# Substitutions in a minibinder against the ATP synthase epsilon chain

The starting design is a 77-residue, three-helix minibinder, modelled against the ATP synthase epsilon chain of an unclassified Actinomycetota bacterium. All structures and effects described here are computed predictions, untested by experiment.

Target: MEEKNTKKKIKITVVTPEGKVFEGNVDFISIPAKSGSLGILPRHVPLIAQLKTGILKVVDDSNTTLIGVCRGYFEFIGDKANVLTERAVITTSDKKEETLEEFKKKHDITQEITEETRKVAGAIAKMKTLRH

Starting design: DDEIDEILDFLYPFLQRFLKVNKDPEVILDFILLILRFIKELAKKNPDDDDAQKLYKFAKRQLEKVFGELAEEELNN

Here is the predicted structure of the unmutated complex.
């Protein structure tokens, strides 16, 4: 139960196909975007970004939570942050590299199948979906 | 039932905004495949829910039509 609104915060939700991994109101979010690490504060302009395998960090006062994420997408609008990712695990500074290595192994297998499908579908979708 | 509504309420607006911003077919496909994994898991968790099964079956069929045999093989058909 969240009862605080004494200062501007971001409501962040991190979900995977298996369920919600994190939900909370935080002061700051750092995301591992494809373009590089991005920091998000309240009142940030609307943003949608593709995530790469990395560490999503959330900071609430003195508390820092590290969340390992893999392929996914981040959305920020109206002080709400939504993260869709195939896998996410809360981790620690000591274990983050192990977590990321584990994600890269599974993500590589999934990415291989997705890459093949992407190649074929890109050509077909452009011809069928956009023309229709 | 309530779980399906919760997922759709989360996914659908995200998808709408995503498609307005992103025009790269590779990125769009990657996002749709991720969405399909969410729908597949929803269907697995709700084997008796007709709406969840219909949504998964529909999404899988659309993917098959666009991607041919690759989508069918990927989804273990």
């Amino acid at each position: 139960m969240e009862e605080k609104n004494t200062k501007k915060k971001i409501k962040i939700t991190v979900v995977t196909p298996e369920g919600k991994v994190f939900e909370g109101n935080v002061d700051f979010i750092s995301i591992p975007a494809k373009s590089g690490s991005l920091g998000i504060l309240p009142r940030h302009v609307p943003l949608i970004a593709q995530l790469k395998t990395g560490i999503l960090k959330v900071v609430d006062d003195s508390n820092t939570t590290l969340i390992g994420v893999c392929r996914g997408y981040f959305e920020f609008i109206g002080d709400k942050a939504n993260v869709l990712t195939e896998r996410a695990v809360i981790t620690t500074s000591d274990k983050k590299e192990e977590t990321l290595e584990e994600f890269k192994k599974k993500h590589d297998i999934t990415q291989e199948i997705t890459e093949e499908t992407r190649k074929v579908a890109g050509a077909i979708a452009k011809m069928k979906t956009l023309r229709h | 039932d309530d779980e399906i509504d919760e997922i759709l309420d989360f996914l659908y607006p995200f998808l709408q905004r995503f498609l307005k911003v992103n025009k790269d077919p590779e990125v769009i496909l990657d996002f749709i495949l991720l969405i399909l994994r969410f729908i597949k898991e929803l269907a697995k968790k709700n084997p008796d829910d007709d709406d969840a099964q219909k949504l998964y079956k529909f999404a899988k069929r659309q993917l098959e039509k666009v991607f041919g045999e690759l989508a069918e093989e990927e989804l273990n058909n």

Binder helices 1 and 2 lie across the target's strands, covering V15, I48, Y73 and L84. Binder R17, D30 and R37 form salt bridges with target E75, R71 and E86, respectively, while helix 3 reaches the target's helical region. Each variant is built from and compared with the parent, the best design so far.

## L29R + D30N + F38V

Binder L29 grazes target T117, D30 bonds to target R71 and Y73, and F38 covers target V15, T16, P17 and L84. Following these substitutions, the complex shows impaired predicted binding, and the parent stays. No reliable placement emerges. Losing a salt bridge, shrinking a hydrophobic anchor or adding positive charge could each contribute.

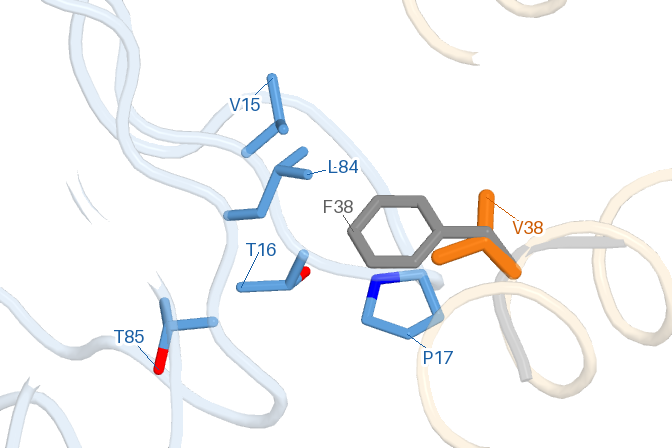
F38V, overlaid on the earlier pose near target V15, P17 and L84, with the old side chain gray, the new one orange and target residues blue. In every panel, a dashed line is a polar contact in that particular model; the discussion ignores those that don't recur across predictions.

## I7L + L63K

Neither binder residue touches the target consistently. Modeling suggests that the binder retains about the same affinity, so the parent stays. The replacements also make no lasting contact, which probably explains the tie.

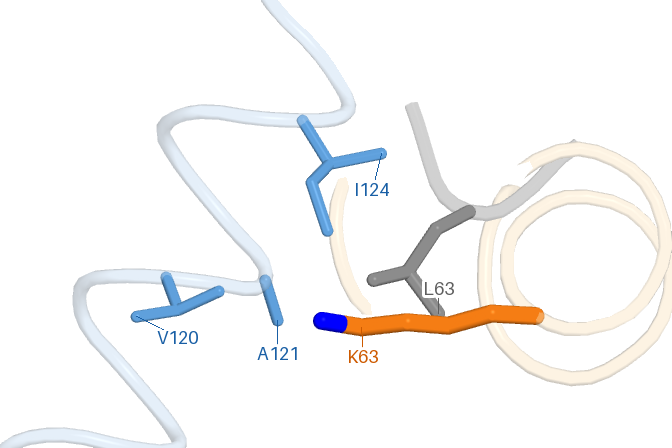
L63K near target V120, A121 and I124, with the old binder overlaid on the new pose.

## N22V + L33N + E41G

Binder N22 brushes target I48, L33 rests on target T117, and E41 lies against target P17. The trio leaves the design a stronger predicted binder, and it becomes the parent.

V22 and G41 make only glancing contacts, but N33 hydrogen-bonds to target R71, T117 and the I113 backbone. The binder resettles, bringing its F67 against target V120. An amide suits this polar spot, though the gain belongs to all three substitutions together.

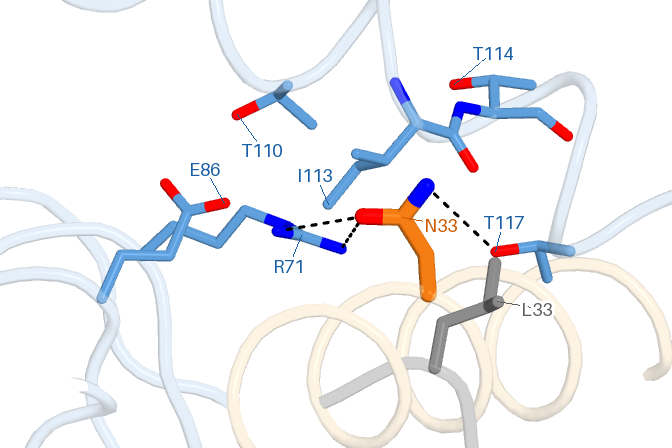
L33N among target R71, I113 and T117.

## F14L + F31L

In the binder, F14 spans target Y73, E75, N82 and L84, and F31 meets target Y73 and L84. Against the parent, this variant likely loses heavily on binding and is dropped. The model cannot place it with confidence. Leucine is hydrophobic too, but probably cannot cover the strands as broadly as an aromatic ring.

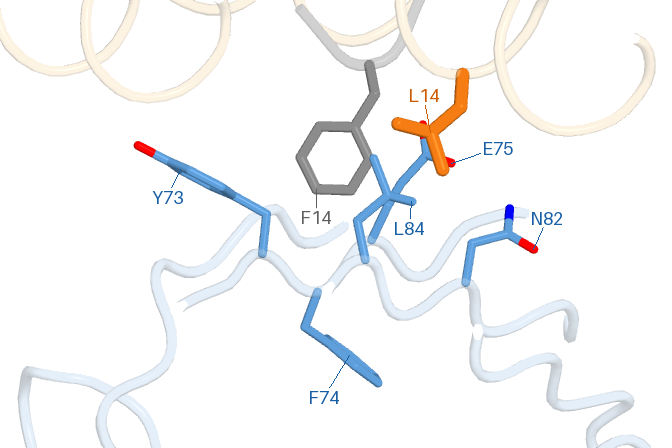
F14L beside target Y73, E75, N82 and L84.

## N33A + K40I

Binder N33 holds its hydrogen bonds to target R71, I113 and T117, while K40 skims target E116. Our model estimates that the pair leaves binding about unchanged, and the parent stays. A33 only brushes target T117, and I40 makes no stable contact. The N33 bonds thus look dispensable, which cautions against crediting them with the earlier gain.

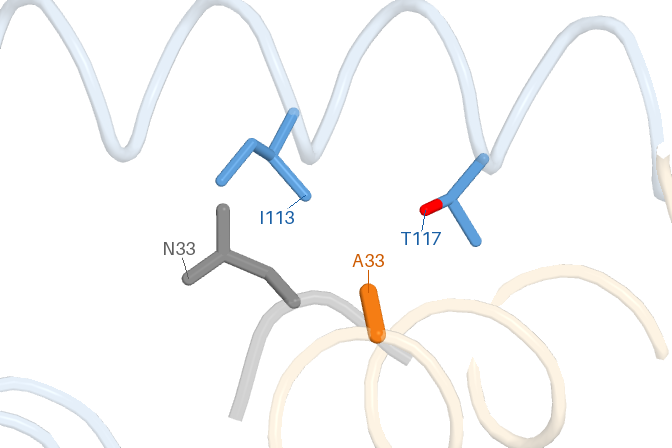
N33A near target I113 and T117, with the old binder overlaid on the new pose.

## F31L + L75P

Binder F31 sits against target Y73 and L84, and binder L75 grazes target R131. The variant shows reduced predicted binding and is set aside. L31 keeps target Y73 but loses L84, and proline may disturb the end of helix 3. The loss is milder than with F14L + F31L, hinting that F14L did damage of its own.

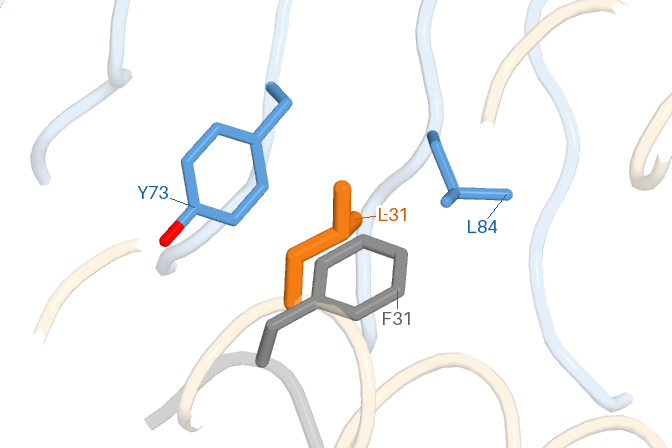
F31L with target Y73 and L84.

## R17H + V21I

On binder helix 1, R17 forms a salt bridge with target E75, and V21 lightly touches target I48. Following both substitutions, the complex shows essentially unchanged predicted binding, so the parent stays. H17 hydrogen-bonds to target E75 and leans on I48 and I77, perhaps compensating for the lost bridge. I21 remains peripheral.

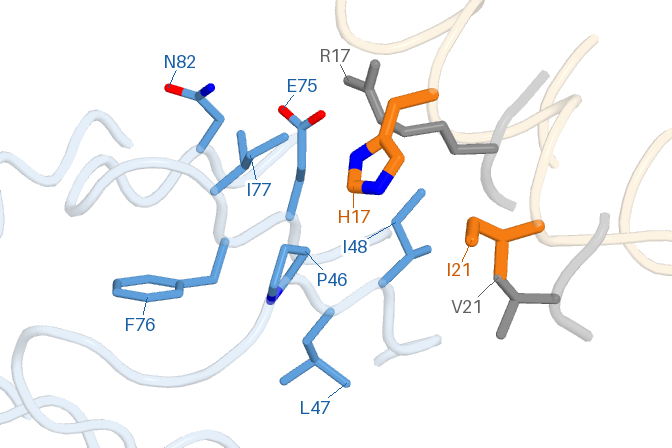
R17H and V21I near target I48, E75 and I77.

## L34S + R37H

Binder L34 nestles among target G72, Y73, L84 and E86. R37 pairs with target E86 and touches I113. Modeling suggests that the binder loses much of its affinity, and the variant is discarded. Its position is uncertain. Serine probably leaves a hydrophobic gap, while histidine, shorter and mostly neutral, is a poor stand-in for arginine here.

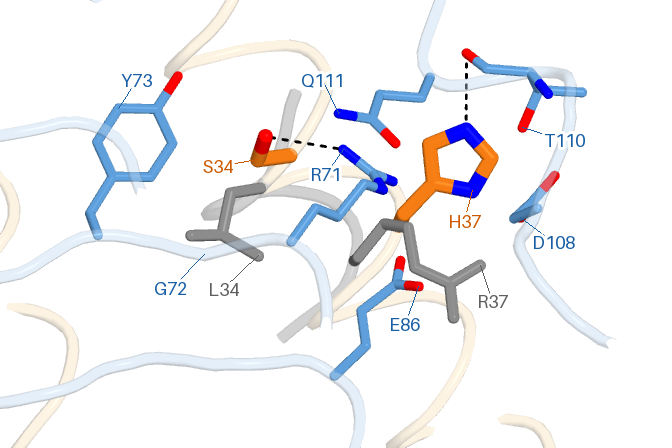
L34S and R37H near target G72, Y73 and E86.

## R17L + G41S + A71N

Binder R17 pairs with target E75, G41 skims target P17, and A71 grazes target I124 and K128. These substitutions leave the design a weaker predicted binder, so none is kept.

L17 touches target I48 and E75, S41 bonds to the target P17 backbone, and binder N71 has no regular contact. Unlike arginine or histidine, leucine offers target E75 no polar partner, one possible reason for the loss.

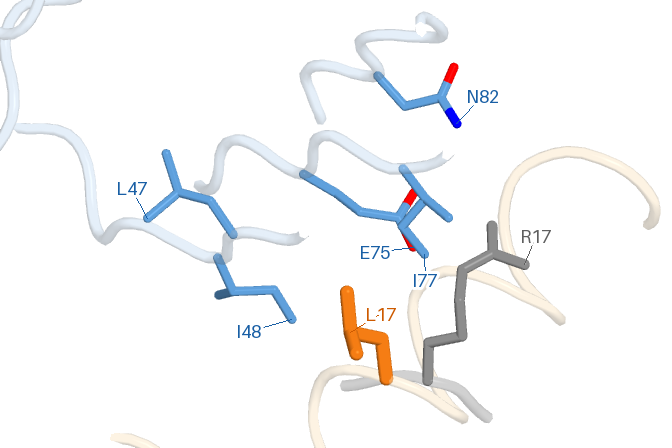
R17L beside target I48 and E75.

## L34R + F67M

Binder L34 occupies the patch around target Y73 and L84, while F67 rests on target V120 and I124. Against the parent, the pair likely loses on binding by a wide margin and is dropped. No dependable complex is predicted. Arginine would put a charge on a largely hydrophobic patch near target R71, and methionine gives up a rigid ring.

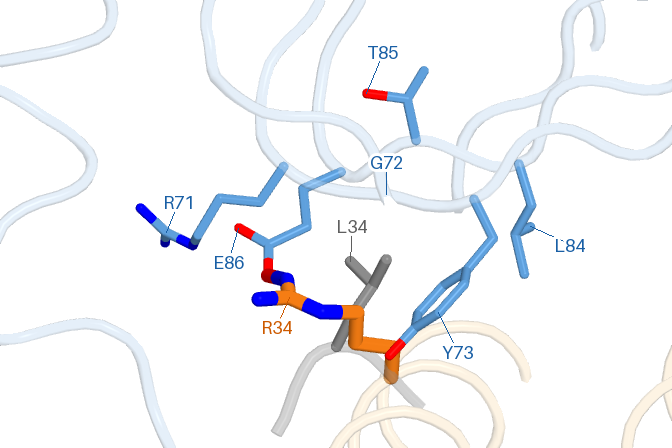
L34R among target R71, Y73, L84 and E86.

## F10I + V27I

Binder F10 covers target T13, V15, N82 and L84. V27 touches target Y73 and shares a backbone hydrogen bond with it. Our model estimates that the pair boosts binding, making this the new parent.

I10 keeps target T13 and N82, I27 stays against target Y73, and binder F14 gains target I48 and F74 while leaving N82. A smaller residue at 10 may let F14 settle better, although neither substitution is tried alone.

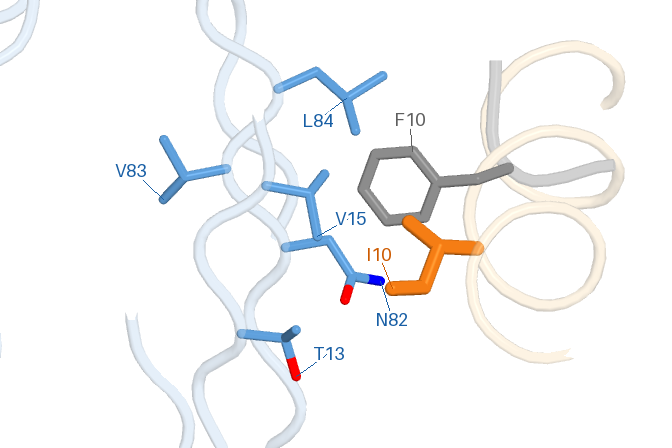
F10I near target T13, V15, N82 and L84.

## F18R + E74R

Binder F18 lies on target I48 and Y73, whereas binder E74 has no persistent contact. The variant shows greatly reduced predicted binding and is discarded. With no trustworthy placement, the reason is an inference: a charged side chain at 18 probably suits this hydrophobic surface poorly, though the charge reversal at 74 may contribute.

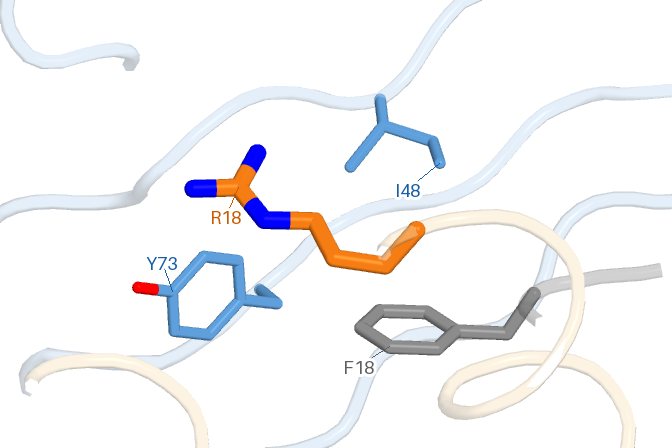
F18R beside target I48 and Y73.

## E26D + L42H

Binder E26 rests against target R118, and L42 has no regular target contact. Following these substitutions, the complex shows improved predicted binding, and both carry forward.

D26 forms a salt bridge with target R118, while H42 stays off the interface. The binder shifts, its E3 bonding to the target K20 backbone and its L29 meeting target T114. The shorter acid may position its charge better, but an indirect effect of H42 is possible.

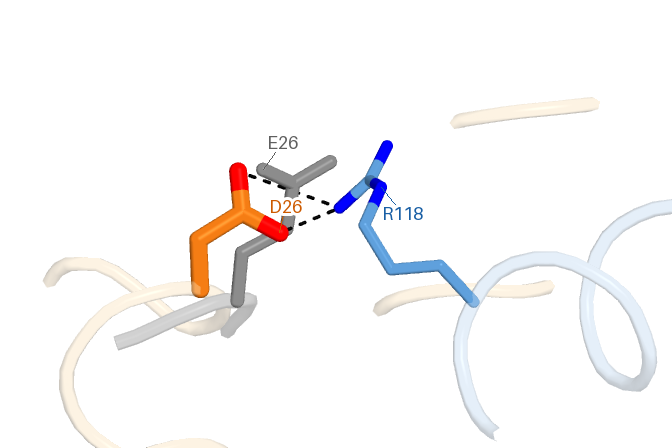
E26D with target R118.

## L29N + A71Q

Binder L29 now leans on target T114 and T117, and A71 brushes target A121 and A125. Modeling suggests a large loss of affinity, so the parent stays. N29 makes only fleeting contacts, Q71 makes no lasting ones, and binder D30 and N33 lose their hydrogen bonds to target T114. Leucine may help seat helix 2 against the target's helical region.

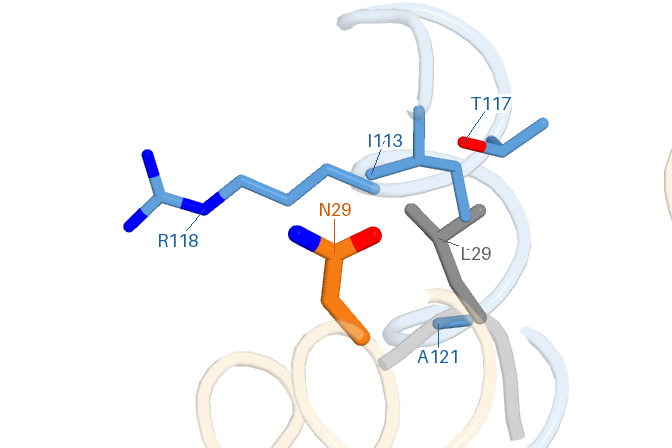
L29N near target I113, T117, R118 and A121, with the old binder overlaid on the new pose.

## R37V + F38I + L70I

Binder R37 pairs with target E86 and touches I109. F38 covers target V15, T16, P17 and L84, and L70 skims target R118 and A121. The trio leaves the design a weaker predicted binder and is not kept.

I38 preserves the same contacts, I70 makes no steady ones, and V37 touches target P17 instead. The salt bridges to target E86 and R118 both disappear, plausibly explaining the loss.

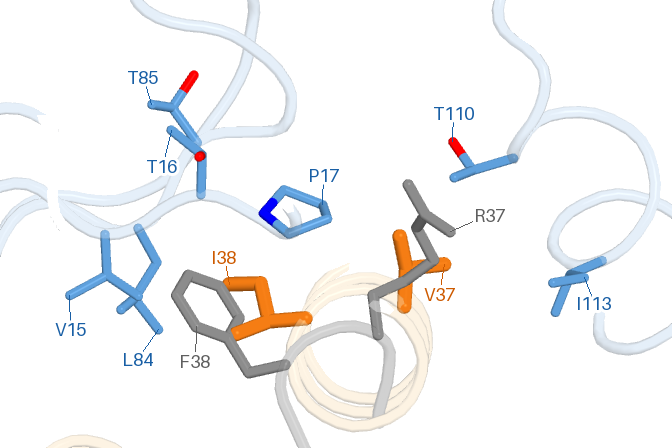
R37V and F38I near target V15, T16, P17 and L84.

## F14E + L34N + L70I

Binder F14 spreads over target I48, Y73, F74, E75 and L84. L34 meets target L84 and T85, and L70 grazes target R118 and A121. Against the parent, this variant likely loses badly on binding and is dropped. It cannot be placed reliably, probably because two central hydrophobic residues turn polar, one bringing negative charge near target E75.

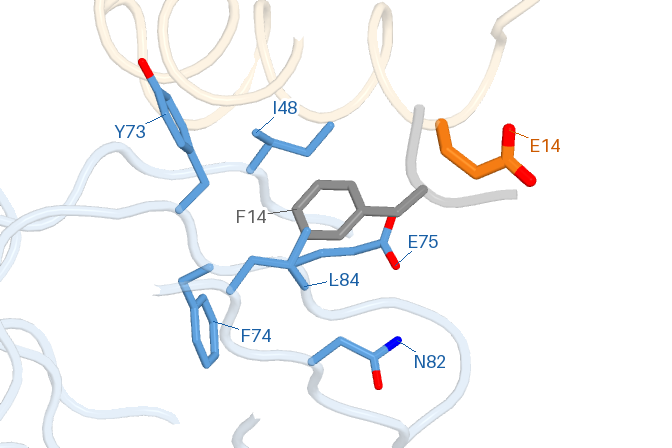
F14E, overlaid on the earlier pose near target I48, Y73, E75 and L84.

## E3S + R37Q

Binder E3 bonds to the target K20 backbone, and R37 pairs with target E86. Our model estimates that these substitutions sharply diminish binding, so the parent stays. S3 lets go of the target, and Q37 touches target E86 without a salt bridge. Every variant replacing R37 is predicted to suffer, which suggests its charge matters, though it never changes alone.

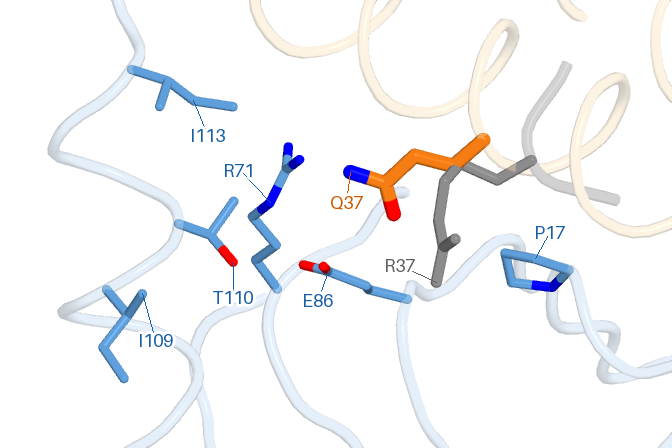
R37Q near target E86 and I109.

## The final design

The best design carries F10I + N22V + E26D + V27I + L33N + E41G + L42H. It has a confidently modelled interface and is predicted to bind far better than the start.

Final design: DDEIDEILDILYPFLQRFLKVVKDPDIILDFINLILRFIKGHAKKNPDDDDAQKLYKFAKRQLEKVFGELAEEELNN

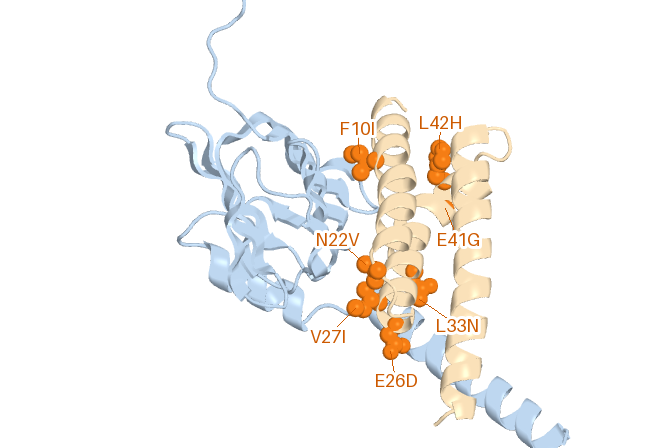
The final complex, with the target pale blue, the binder pale orange and side chains that differ from the start as orange spheres.

## What this target wants

The predictions favor a hydrophobic center over target I48, Y73 and L84, with aromatic rings at binder positions 14, 18 and 31 and leucine at 34. Position 38 appears to need hydrophobic bulk near target V15 and P17, while isoleucines at 10 and 27 are favored as a pair. Binder L29 and F67 supply nonpolar contact with the target's helical region.

Around that center, the predictions favor complementary charges: binder D26 for target R118, D30 for target R71, and R37 for target E86. Position 17 seems to prefer a polar partner for target E75, either arginine or histidine. Binder positions 7, 21, 33, 40 and 63 tolerate the changes tried.

Since substitutions always come in groups, these preferences are inferences. The clearest things to avoid are shrinking the central aromatics, putting polar or charged residues on the hydrophobic patch, and removing the positive charge opposite target E86.